# A nanobody against a Colwellia STAS/SEC14 domain

The surface this nanobody covers combines exposed strands, neighbouring loops and one side of a helix. It belongs to a STAS/SEC14 domain-containing protein from an unclassified Colwellia, and the sequence shown may be one domain of that protein. All structures and binding effects here come from computation, not measurement.

Target: MKHQLSFATVNVLSDGIAEIIITEGIEVSMEMLDEFDAFLSQHLSDHFALLINKVHSYNYTFEAKMTMASHENLIAIAVIVYKEADKKIINDVMALRAIDDWNLKTFSALELGWQQGYDWLQTELDLLVI

Starting nanobody: EVQLVESGGGLVQAGGSLRLSCAASGSTIEPIFRRWYRQAPGKQRELVASIHWDDIIEYVDSVKGRFTISRDNAENTLYLQMNSLKPEDTAVYYCWDLYLRNGLEEYWGQGTQVTVSS

Computed backbone of the complex, before any changes:
Amino acid sequence: MKHQLSFATVNVLSDGIAEIIITEGIEVSMEMLDEFDAFLSQHLSDHFALLINKVHSYNYTFEAKMTMASHENLIAIAVIVYKEADKKIINDVMALRAIDDWNLKTFSALELGWQQGYDWLQTELDLLVI
Amino acid sequence: EVQLVESGGGLVQAGGSLRLSCAASGSTIEPIFRRWYRQAPGKQRELVASIHWDDIIEYVDSVKGRFTISRDNAENTLYLQMNSLKPEDTAVYYCWDLYLRNGLEEYWGQGTQVTVSS
């Protein structure tokens, strides 16, 4: 179901998977991350995965960039990218956060990337249960 | 079972316009995506236009500014307004829906022919 946060739309796709679409032009703050973390705790199972639909341009404050996606129970992240330049941005953030060892993959929105990303996330969650 | 039926294809002169419709039946939920694809003779099927359930719209570069995708959720109908048509737009146009139920379920229409004469 579709849910509206102050800075993003979140679609709960299954008990363990949520799609997030951040609003165009937002600078994501720690307060916004706290809002999102509270949402995840209320709507998703203990172990979960995120599908980040990166259709819009947005930034993070430095504190938010260093804090986002810190959940121990976050199993996998699929990022749906629309521009090649966004892949570099994602790789730079992964390098900055390398100690967190994110299980993250990018998928191209111009192909079947959304479907591929969703299926990959489900596979990662299924492997954890078994 | 979801069924998709395209209509509105036909023969049109270059520079002309057509409006395609895709009526969906048999679904009680909103699809994640609704899209138009096309396939010219001897070529692979290609994406033309896509609309996400949050109304995020994408087009292939060759149709940007000429084609407009839209939907009417009350009528479960997807549209493609095609303006400034070119002979290279000649193809069978298919609509495509993606649903999430117990998993991802995709459905294709049977297609409608668009022919653009020079």
């Amino acid at each position: 179901m579709k849910h509206q946060l102050s800075f993003a739309t979140v679609n709960v796709l299954s008990d363990g998977i949520a799609e997030i679409i951040i609003t165009e032009g937002i600078e994501v703050s720690m307060e916004m991350l706290d809002e999102f973390d509270a949402f995840l705790s209320q709507h998703l199972s203990d172990h979960f995965a995120l599908l980040i639909n990166k259709v819009h341009s947005y930034n993070y404050t430095f504190e938010a960039k260093m804090t986002m996606a810190s959940h121990e129970n976050l199993i996998a992240i699929a990022v749906i990218v629309y521009k090649e330049a966004d892949k570099k941005i994602i790789n730079d953030v992964m390098a900055l956060r390398a100690i967190d060892d994110w299980n993250l993959k990018t998928f191209s929105a111009l192909e079947l990337g959304w479907q591929q990303g969703y299926d990959w996330l489900q596979t990662e969650l299924d492997l954890l249960v078994i | 079972e979801v069924q998709l039926v395209e209509s509105g294809g036909g023969l049109v002169q270059a520079g002309g316009s057509l409006r395609l419709s895709c009526a969906a039946s048999g679904s009680t939920i909103e699809p994640i995506f609704r899209r138009w694809y096309r396939q010219a003779p001897g070529k692979q099927r290609e994406l033309v236009a896509s609309i996400h359930w949050d109304d995020i719209i994408e087009y292939v570069d060759s149709v940007k500014g000429r084609f407009t995708i839209s939907r009417d959720n009350a009528e479960n109908t997807l549209y493609l307004q095609m303006n400034s048509l070119k002979p290279e737009d000649t193809a069978v146009y298919y609509c495509w829906d993606l649903y999430l139920r117990n998993g991802l379920e995709e459905y294709w229409g049977q297609g409608t022919q668009v022919t653009v004469s020079s």

Numbering runs sequentially along each chain, not by an antibody scheme. Every mutation is in the nanobody, whose binding loops are CDR1, CDR2 and CDR3. Each trial is built on, and compared with, the best design so far, called the current lead.

## The binding loops and the target's helix

Trial 1. Do isoleucine in place of Glu58, methionine in place of Leu100 and phenylalanine in place of Leu104 make the binder stickier to the target?

Result: Yes, far stickier by prediction, and this becomes the current lead. The starting design cannot be placed reliably on the target, but this one can. In CDR2, Ile58 rests on target Tyr82, Ala109 and Leu110. In CDR3, Met100 meets target Tyr118, while Phe104 covers Trp114, Gln115 and Tyr118 of the target's helix. Nonpolar side chains plausibly suit these aromatic surfaces, though no single mutation can take the credit.

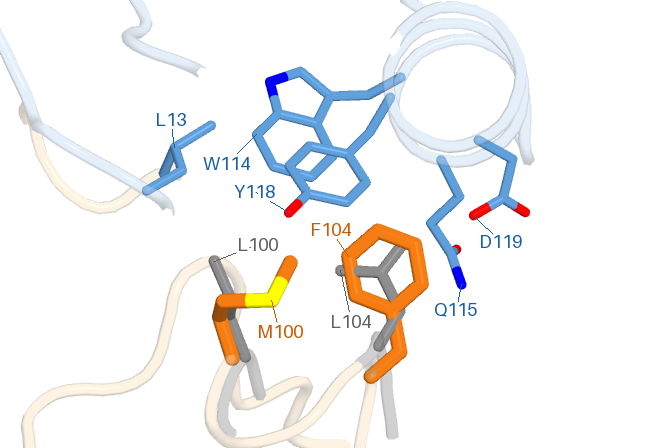
Phenylalanine in place of Leu104 and methionine in place of Leu100 near target Trp114, Gln115 and Tyr118, with old side chains gray, new ones orange and target residues blue. Here and below, any dashes link polar atoms that lie close in one sampled model; the text goes by what most predictions agree on, which may be fewer bonds.

Trial 2. Does binding survive intact with valine in place of Phe33, phenylalanine in place of Leu98 and threonine in place of Phe104?

Result: No, predicted binding weakens greatly, and no dependable complex emerges. In the current lead, Phe33 and Phe104 both touch target Trp114, and Leu98 touches target Gln115. Removing two rings from around the tryptophan may be costly, as may adding bulk at 98, but these effects cannot be separated.

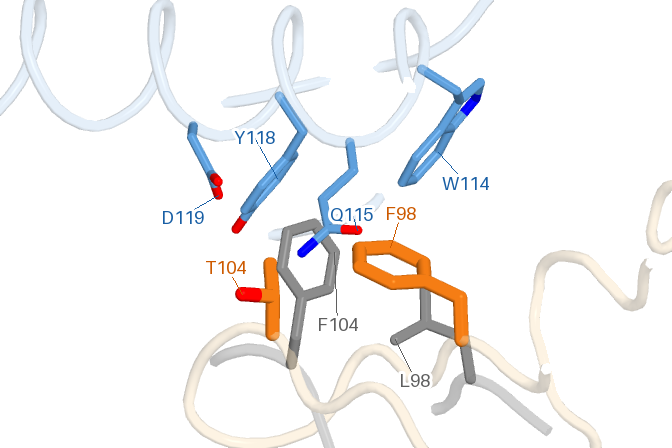
Threonine in place of Phe104 and phenylalanine in place of Leu98, near target Trp114, Gln115 and Tyr118.

## Across the strands and the helix

Trial 3. Would one anticipate weaker binding with glycine in place of Asp54?

Result: Yes, much weaker binding is predicted. Asp54 lies against target Thr9 and Ile21, whereas glycine only grazes target Lys2. Next door, binder Trp53 gains a backbone hydrogen bond to that lysine but loses its packing against target Thr9, Glu19 and Ile21. Glycine's flexibility may let CDR2 shift and unseat the tryptophan.

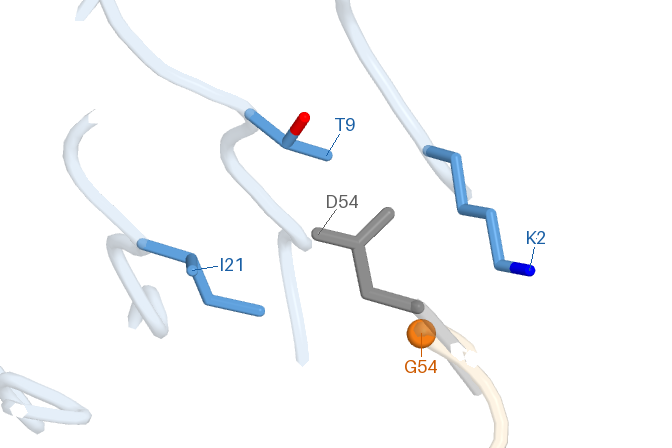
Glycine in place of Asp54, near target Lys2, Thr9 and Ile21.

Trial 4. How does threonine in place of Leu98 rate as a modification to binding?

Result: Very harmful, according to the prediction. Leu98 leans on target Gln115, and with threonine the binder has no convincing placement at all. Threonine is shorter, more polar and branched near the backbone, so it may fail to reach the helix or may reshape CDR3.

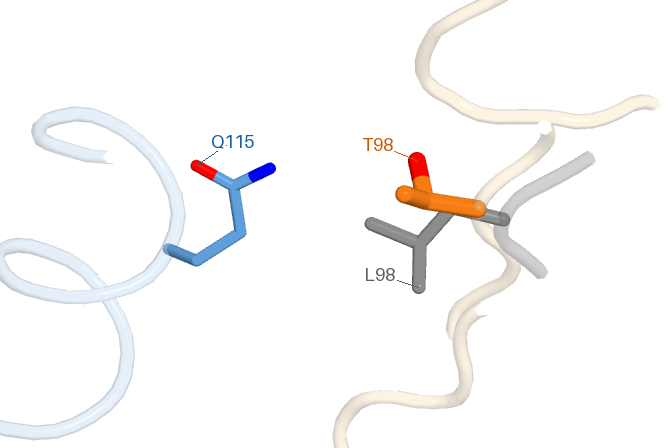
Threonine in place of Leu98, beside target Gln115.

Trial 5. With histidine in place of Trp53, threonine in place of Ile58 and proline in place of Phe104, does the binder bind more or less avidly?

Result: Far less avidly, as modelled, and its position becomes uncertain. In the current lead, Trp53 spans target Lys2, Thr9, Asn11, Glu19 and Ile21 and hydrogen-bonds to the glutamate, while Ile58 holds the target's loops and Phe104 its helix. All three areas lose nonpolar bulk at once, so the blame cannot be assigned.

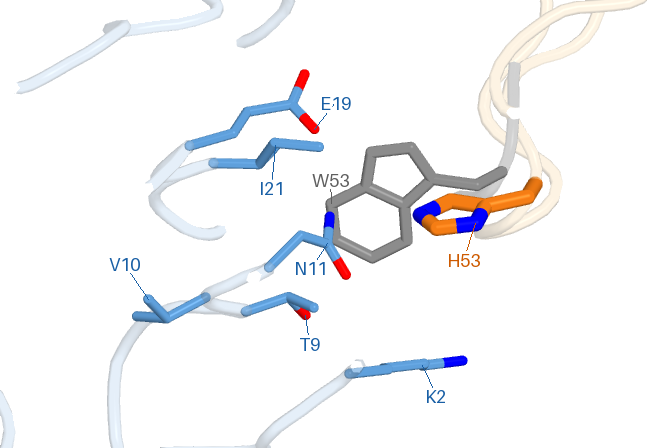
Histidine in place of Trp53, near target Lys2, Thr9, Asn11, Glu19 and Ile21.

Trial 6. Does histidine in place of Phe104 make the binder stickier?

Result: No, it is predicted to be far less sticky. Histidine hydrogen-bonds to target Asp119 but gives up phenylalanine's packing against target Trp114, Gln115 and Tyr118. New hydrogen bonds from CDR2 to the target's strands do not rescue it. This side of the helix seems to favor a nonpolar ring, perhaps because an exposed hydrogen bond gains little over one made with water.

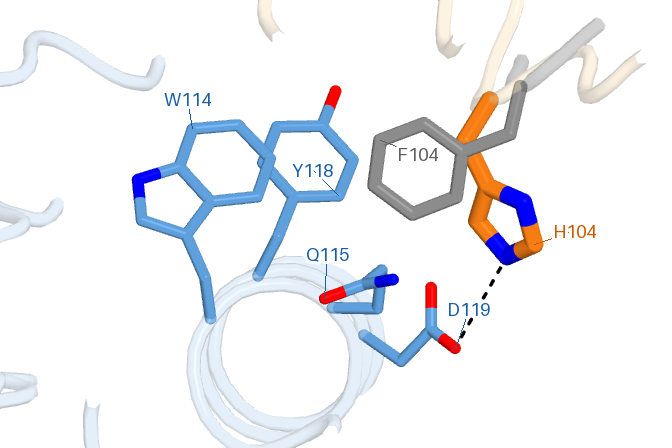
Histidine in place of Phe104, near target Trp114, Gln115, Tyr118 and Asp119.

## CDR2 on the target's strands and loops

Trial 7. Does binding survive intact with serine in place of Asp54?

Result: Yes, predicted binding is about the same, and the current lead keeps its aspartate. Serine gives up the packing on target Thr9 and only brushes target Ile21. Neither aspartate's charge nor its contacts appear essential, which supports a backbone explanation for the glycine result.

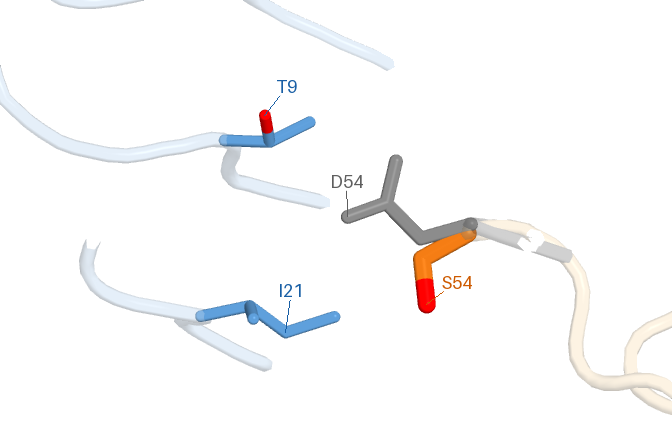
Serine in place of Asp54, beside target Thr9 and Ile21.

Trial 8. Would one anticipate weaker binding with methionine in place of Ile56?

Result: Yes, far weaker binding is expected. Binder Ile56 nestles among target Ile21, Val55 and Tyr82, while the variant finds no reliable binding arrangement. Both side chains are nonpolar, so shape is the likelier issue: a long, flexible methionine may fit poorly where a compact, branched residue sits.

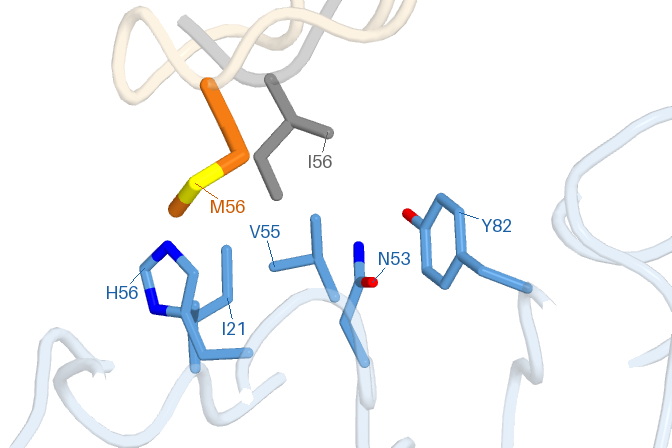
Methionine in place of Ile56, near target Ile21, Val55 and Tyr82.

Trial 9. How does serine in place of Trp53 rate?

Result: Severely harmful to computed binding, leaving no trustworthy model of the complex. Serine is too small to replace the broad ring lying across the target's strands, and probably too short to reach target Glu19. Made alone, this mutation points to Trp53 as an anchor.

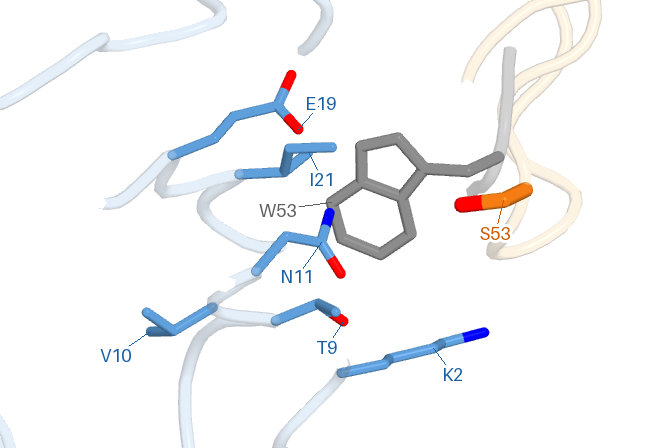
Serine in place of Trp53, near target Lys2, Thr9, Asn11, Glu19 and Ile21.

Trial 10. With alanine in place of Asp54, does the binder bind more or less avidly?

Result: More avidly, the prediction says, and alanine joins the current lead. It makes only glancing contact with target Ile21. Elsewhere, binder Arg35 gains packing on target Glu111, and binder Ile58 loses it on target Leu110. Alanine's own contacts do not explain the gain. It may remove a polar group from beside a nonpolar target residue, which serine does not, without loosening the backbone as glycine can.

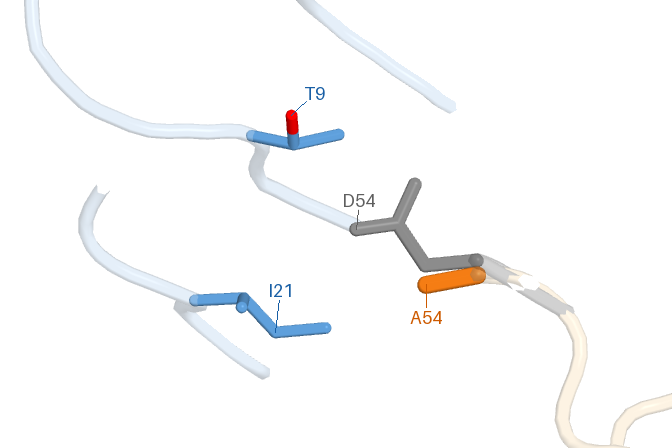
Alanine in place of Asp54, beside target Thr9 and Ile21.

Trial 11. Does threonine in place of Ile56 make the binder stickier?

Result: No, much less sticky, as computed. In the current lead Ile56 touches target Val55 and Tyr82, and threonine keeps only the valine. Binder Arg35, Trp53 and Ile58 also lose packing on target Glu111, Ile21 and Ala109, respectively. Threonine retains the branching and methionine the nonpolar character, so their shared failure suggests that this site wants both.

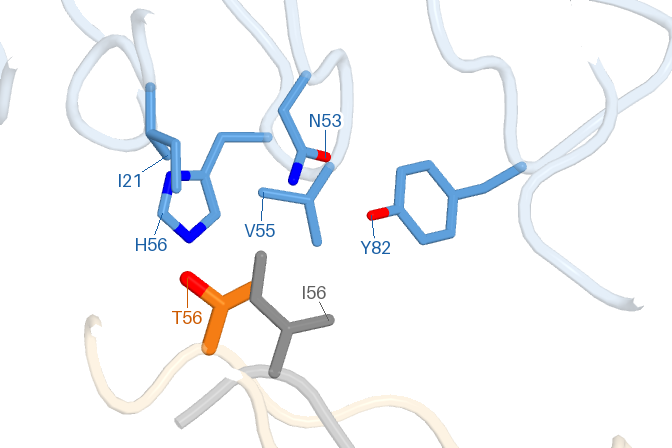
Threonine in place of Ile56, near target Ile21, Val55 and Tyr82.

Trial 12. Does binding survive intact with tyrosine in place of Trp53?

Result: No, modelled binding weakens sharply. Tyrosine still meets target Lys2, Asn11 and Glu19 and still hydrogen-bonds to the glutamate, but it misses target Thr9 and Ile21. An aromatic hydrogen-bond donor is apparently not enough, and the breadth of tryptophan's fused rings probably matters.

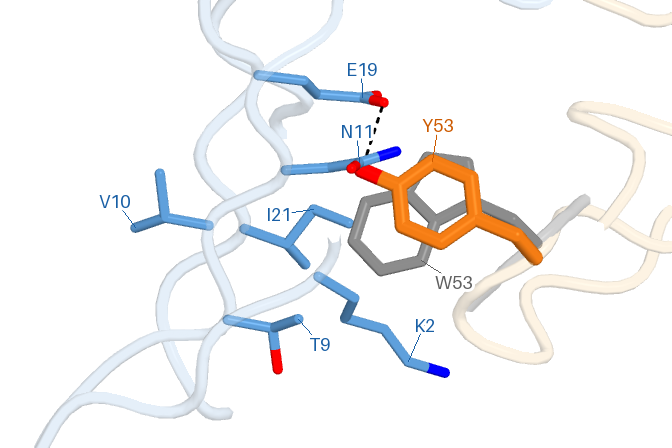
Tyrosine in place of Trp53, near target Thr9, Asn11, Glu19 and Ile21.

## The target's Leu13, Tyr118 and their surroundings

Trial 13. Would one anticipate weaker binding with leucine in place of Met100?

Result: No, better binding is predicted, and the current lead takes back its starting leucine. Methionine touches only target Tyr118, while leucine also reaches target Leu13, and binder Phe104 adds contact with target Asp119. Leucine's forked tip may fit better between strand and helix. The first trial may therefore have succeeded despite its methionine.

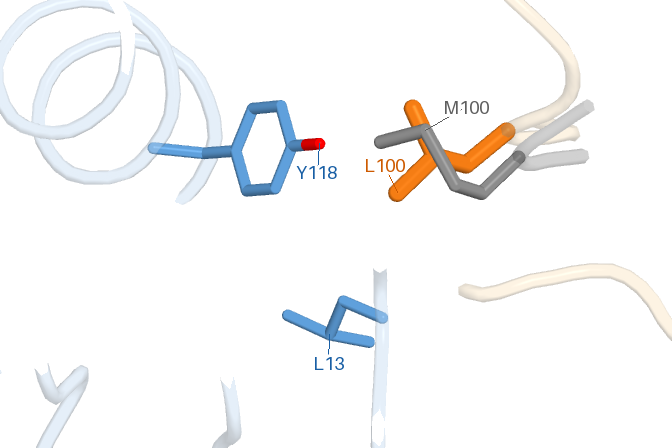
Leucine in place of Met100, beside target Leu13 and Tyr118.

Trial 14. How does tyrosine in place of Trp53 rate now that position 100 holds leucine?

Result: Harmful again by prediction, though less drastically. Tyrosine now hydrogen-bonds to target Asn11 as well as Glu19, yet still leaves target Thr9 and Ile21 uncovered. The extra polar contact does not seem to repay the lost packing.

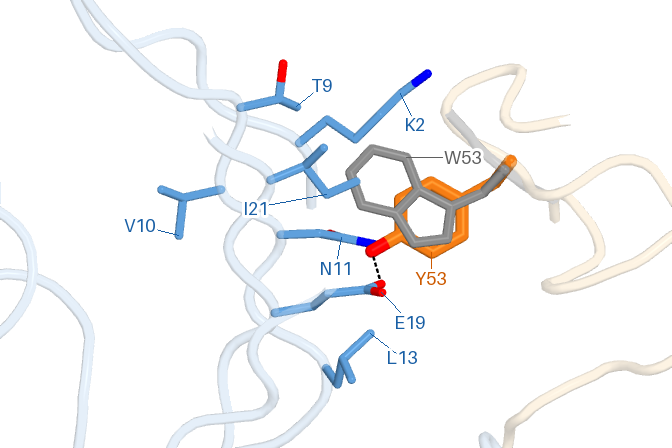
Tyrosine in place of Trp53, near target Thr9, Asn11, Leu13, Glu19 and Ile21.

Trial 15. With isoleucine in place of Leu98, methionine in place of Leu100 and glutamate in place of Phe104, is binding more or less avid?

Result: Much less avid, in the model. Ile98 keeps the contact with target Gln115, and Met100 exchanges target Leu13 for Trp114. Glu104 packs only against target Tyr118 and brings its negative charge close to target Asp119. Repulsion and the missing ring are plausible causes, but methionine has already fared worse than leucine, and isoleucine's share is unknown.

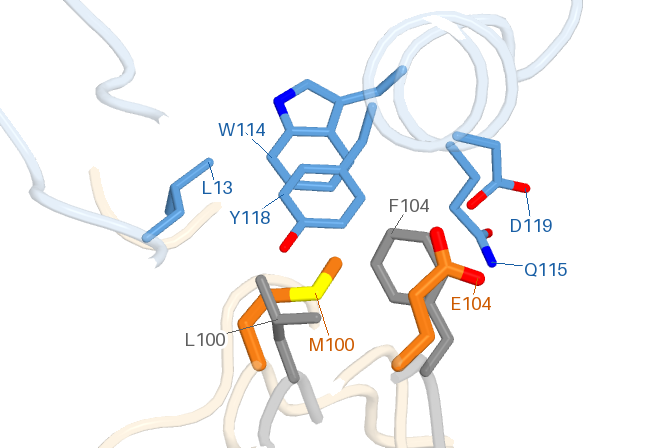
Glutamate in place of Phe104 and methionine in place of Leu100, near target Leu13, Trp114, Tyr118 and Asp119.

Trial 16. Does phenylalanine in place of Leu100 make the binder stickier?

Result: No, it is expected to be far less sticky. The ring touches target Tyr118 but not Leu13, and binder Phe104 loses target Asp119. A larger nonpolar residue need not cover more: this flat, rigid one may be unable to settle where leucine does.

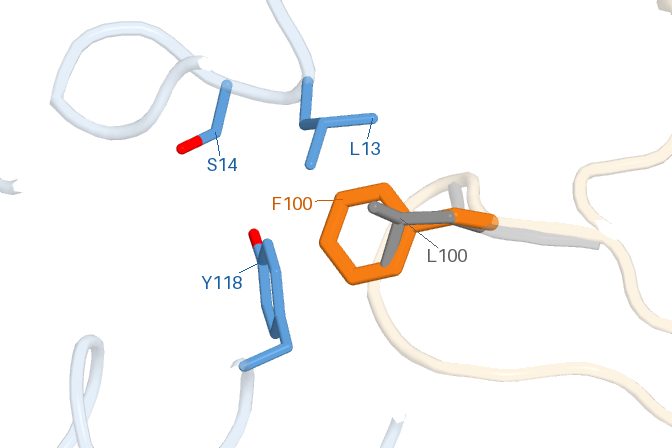
Phenylalanine in place of Leu100, near target Leu13, Ser14 and Tyr118.

Trial 17. Does binding survive intact with lysine in place of Leu100?

Result: No, predicted binding weakens. Lysine keeps target Tyr118 but loses Leu13, and binder Phe104 slips off target Gln115 and Asp119. A close approach of like charges, binder Arg71 and target Lys2, disappears without saving the variant. Methionine, phenylalanine and lysine all miss target Leu13, suggesting that this contact contributes to leucine's advantage.

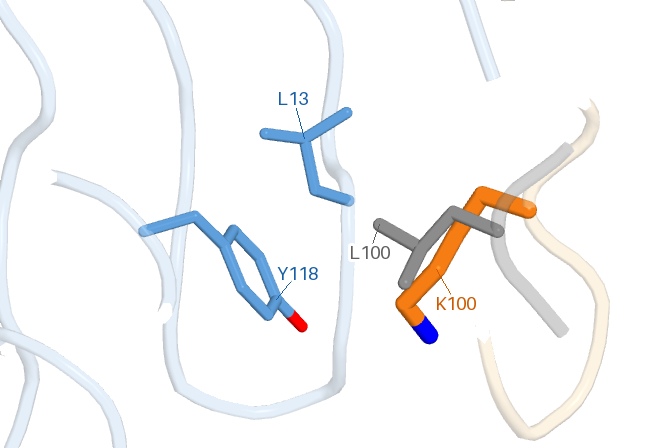
Lysine in place of Leu100, beside target Leu13 and Tyr118.

## CDR1, CDR2 and the target's glutamates

Trial 18. Would one anticipate weaker binding with phenylalanine in place of Ile32, lysine in place of Arg35 and asparagine in place of His52?

Result: Yes, far weaker binding is predicted, with no clear position on the target. In the current lead, Ile32 touches target Trp114, Arg35 hydrogen-bonds to the backbone of target Glu111, and His52 hydrogen-bonds to target Glu19. The added ring may crowd the tryptophan, and the shorter polar residues may miss their partners, but none is tested alone.

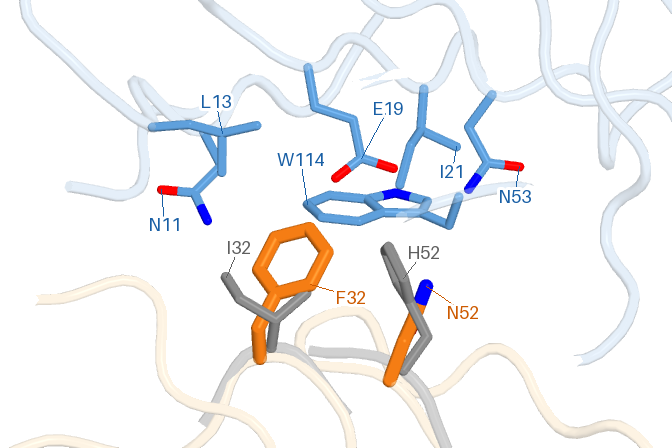
Phenylalanine in place of Ile32 and asparagine in place of His52, laid onto the current lead's pose near target Asn11, Glu19 and Trp114.

## The whole interface

The best design is that of trial 13, predicted to bind far better than the start and placed confidently on the target. It carries alanine in place of Asp54, isoleucine in place of Glu58 and phenylalanine in place of Leu104.

Final nanobody: EVQLVESGGGLVQAGGSLRLSCAASGSTIEPIFRRWYRQAPGKQRELVASIHWADIIIYVDSVKGRFTISRDNAENTLYLQMNSLKPEDTAVYYCWDLYLRNGFEEYWGQGTQVTVSS

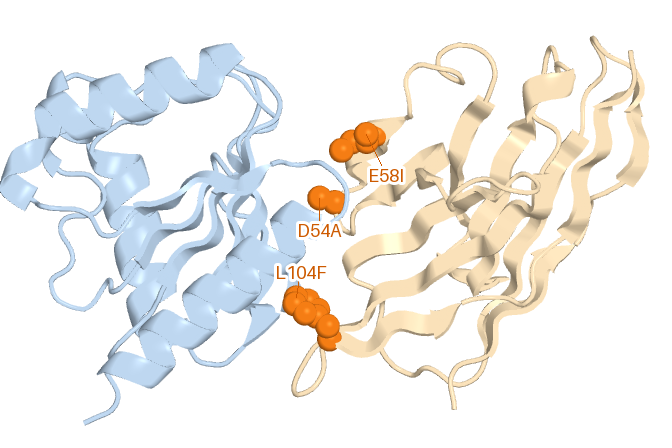
The final complex, with the target pale blue, the binder pale orange and side chains that differ from the start as orange spheres.

On the target's strands, the predictions favor tryptophan at binder position 53, broad enough to cover target Thr9 and Ile21 while hydrogen-bonding to Glu19. Beside it, small, nonpolar alanine does best at 54. Against the target's loops they favor branched, nonpolar isoleucine at 56, with another at 58 that is never tested alone.

On the target's helix, they favor phenylalanine at binder position 104, leucine at 98, and leucine at 100 to bridge target Leu13 and Tyr118. Binder Ile32, Phe33, Arg35 and His52 look worth keeping, though they are only mutated in groups. Binder Glu30 forms a salt bridge with target Lys2, and framework Leu47 touches target Glu111, both untested.

The predictions argue against smaller residues at binder position 53, glycine at 54, methionine or threonine at 56, threonine at 98, a ring or long flexible chain at 100, and polar or acidic residues at 104. Above all, they favor keeping well-fitted nonpolar packing over trading it for an extra hydrogen bond.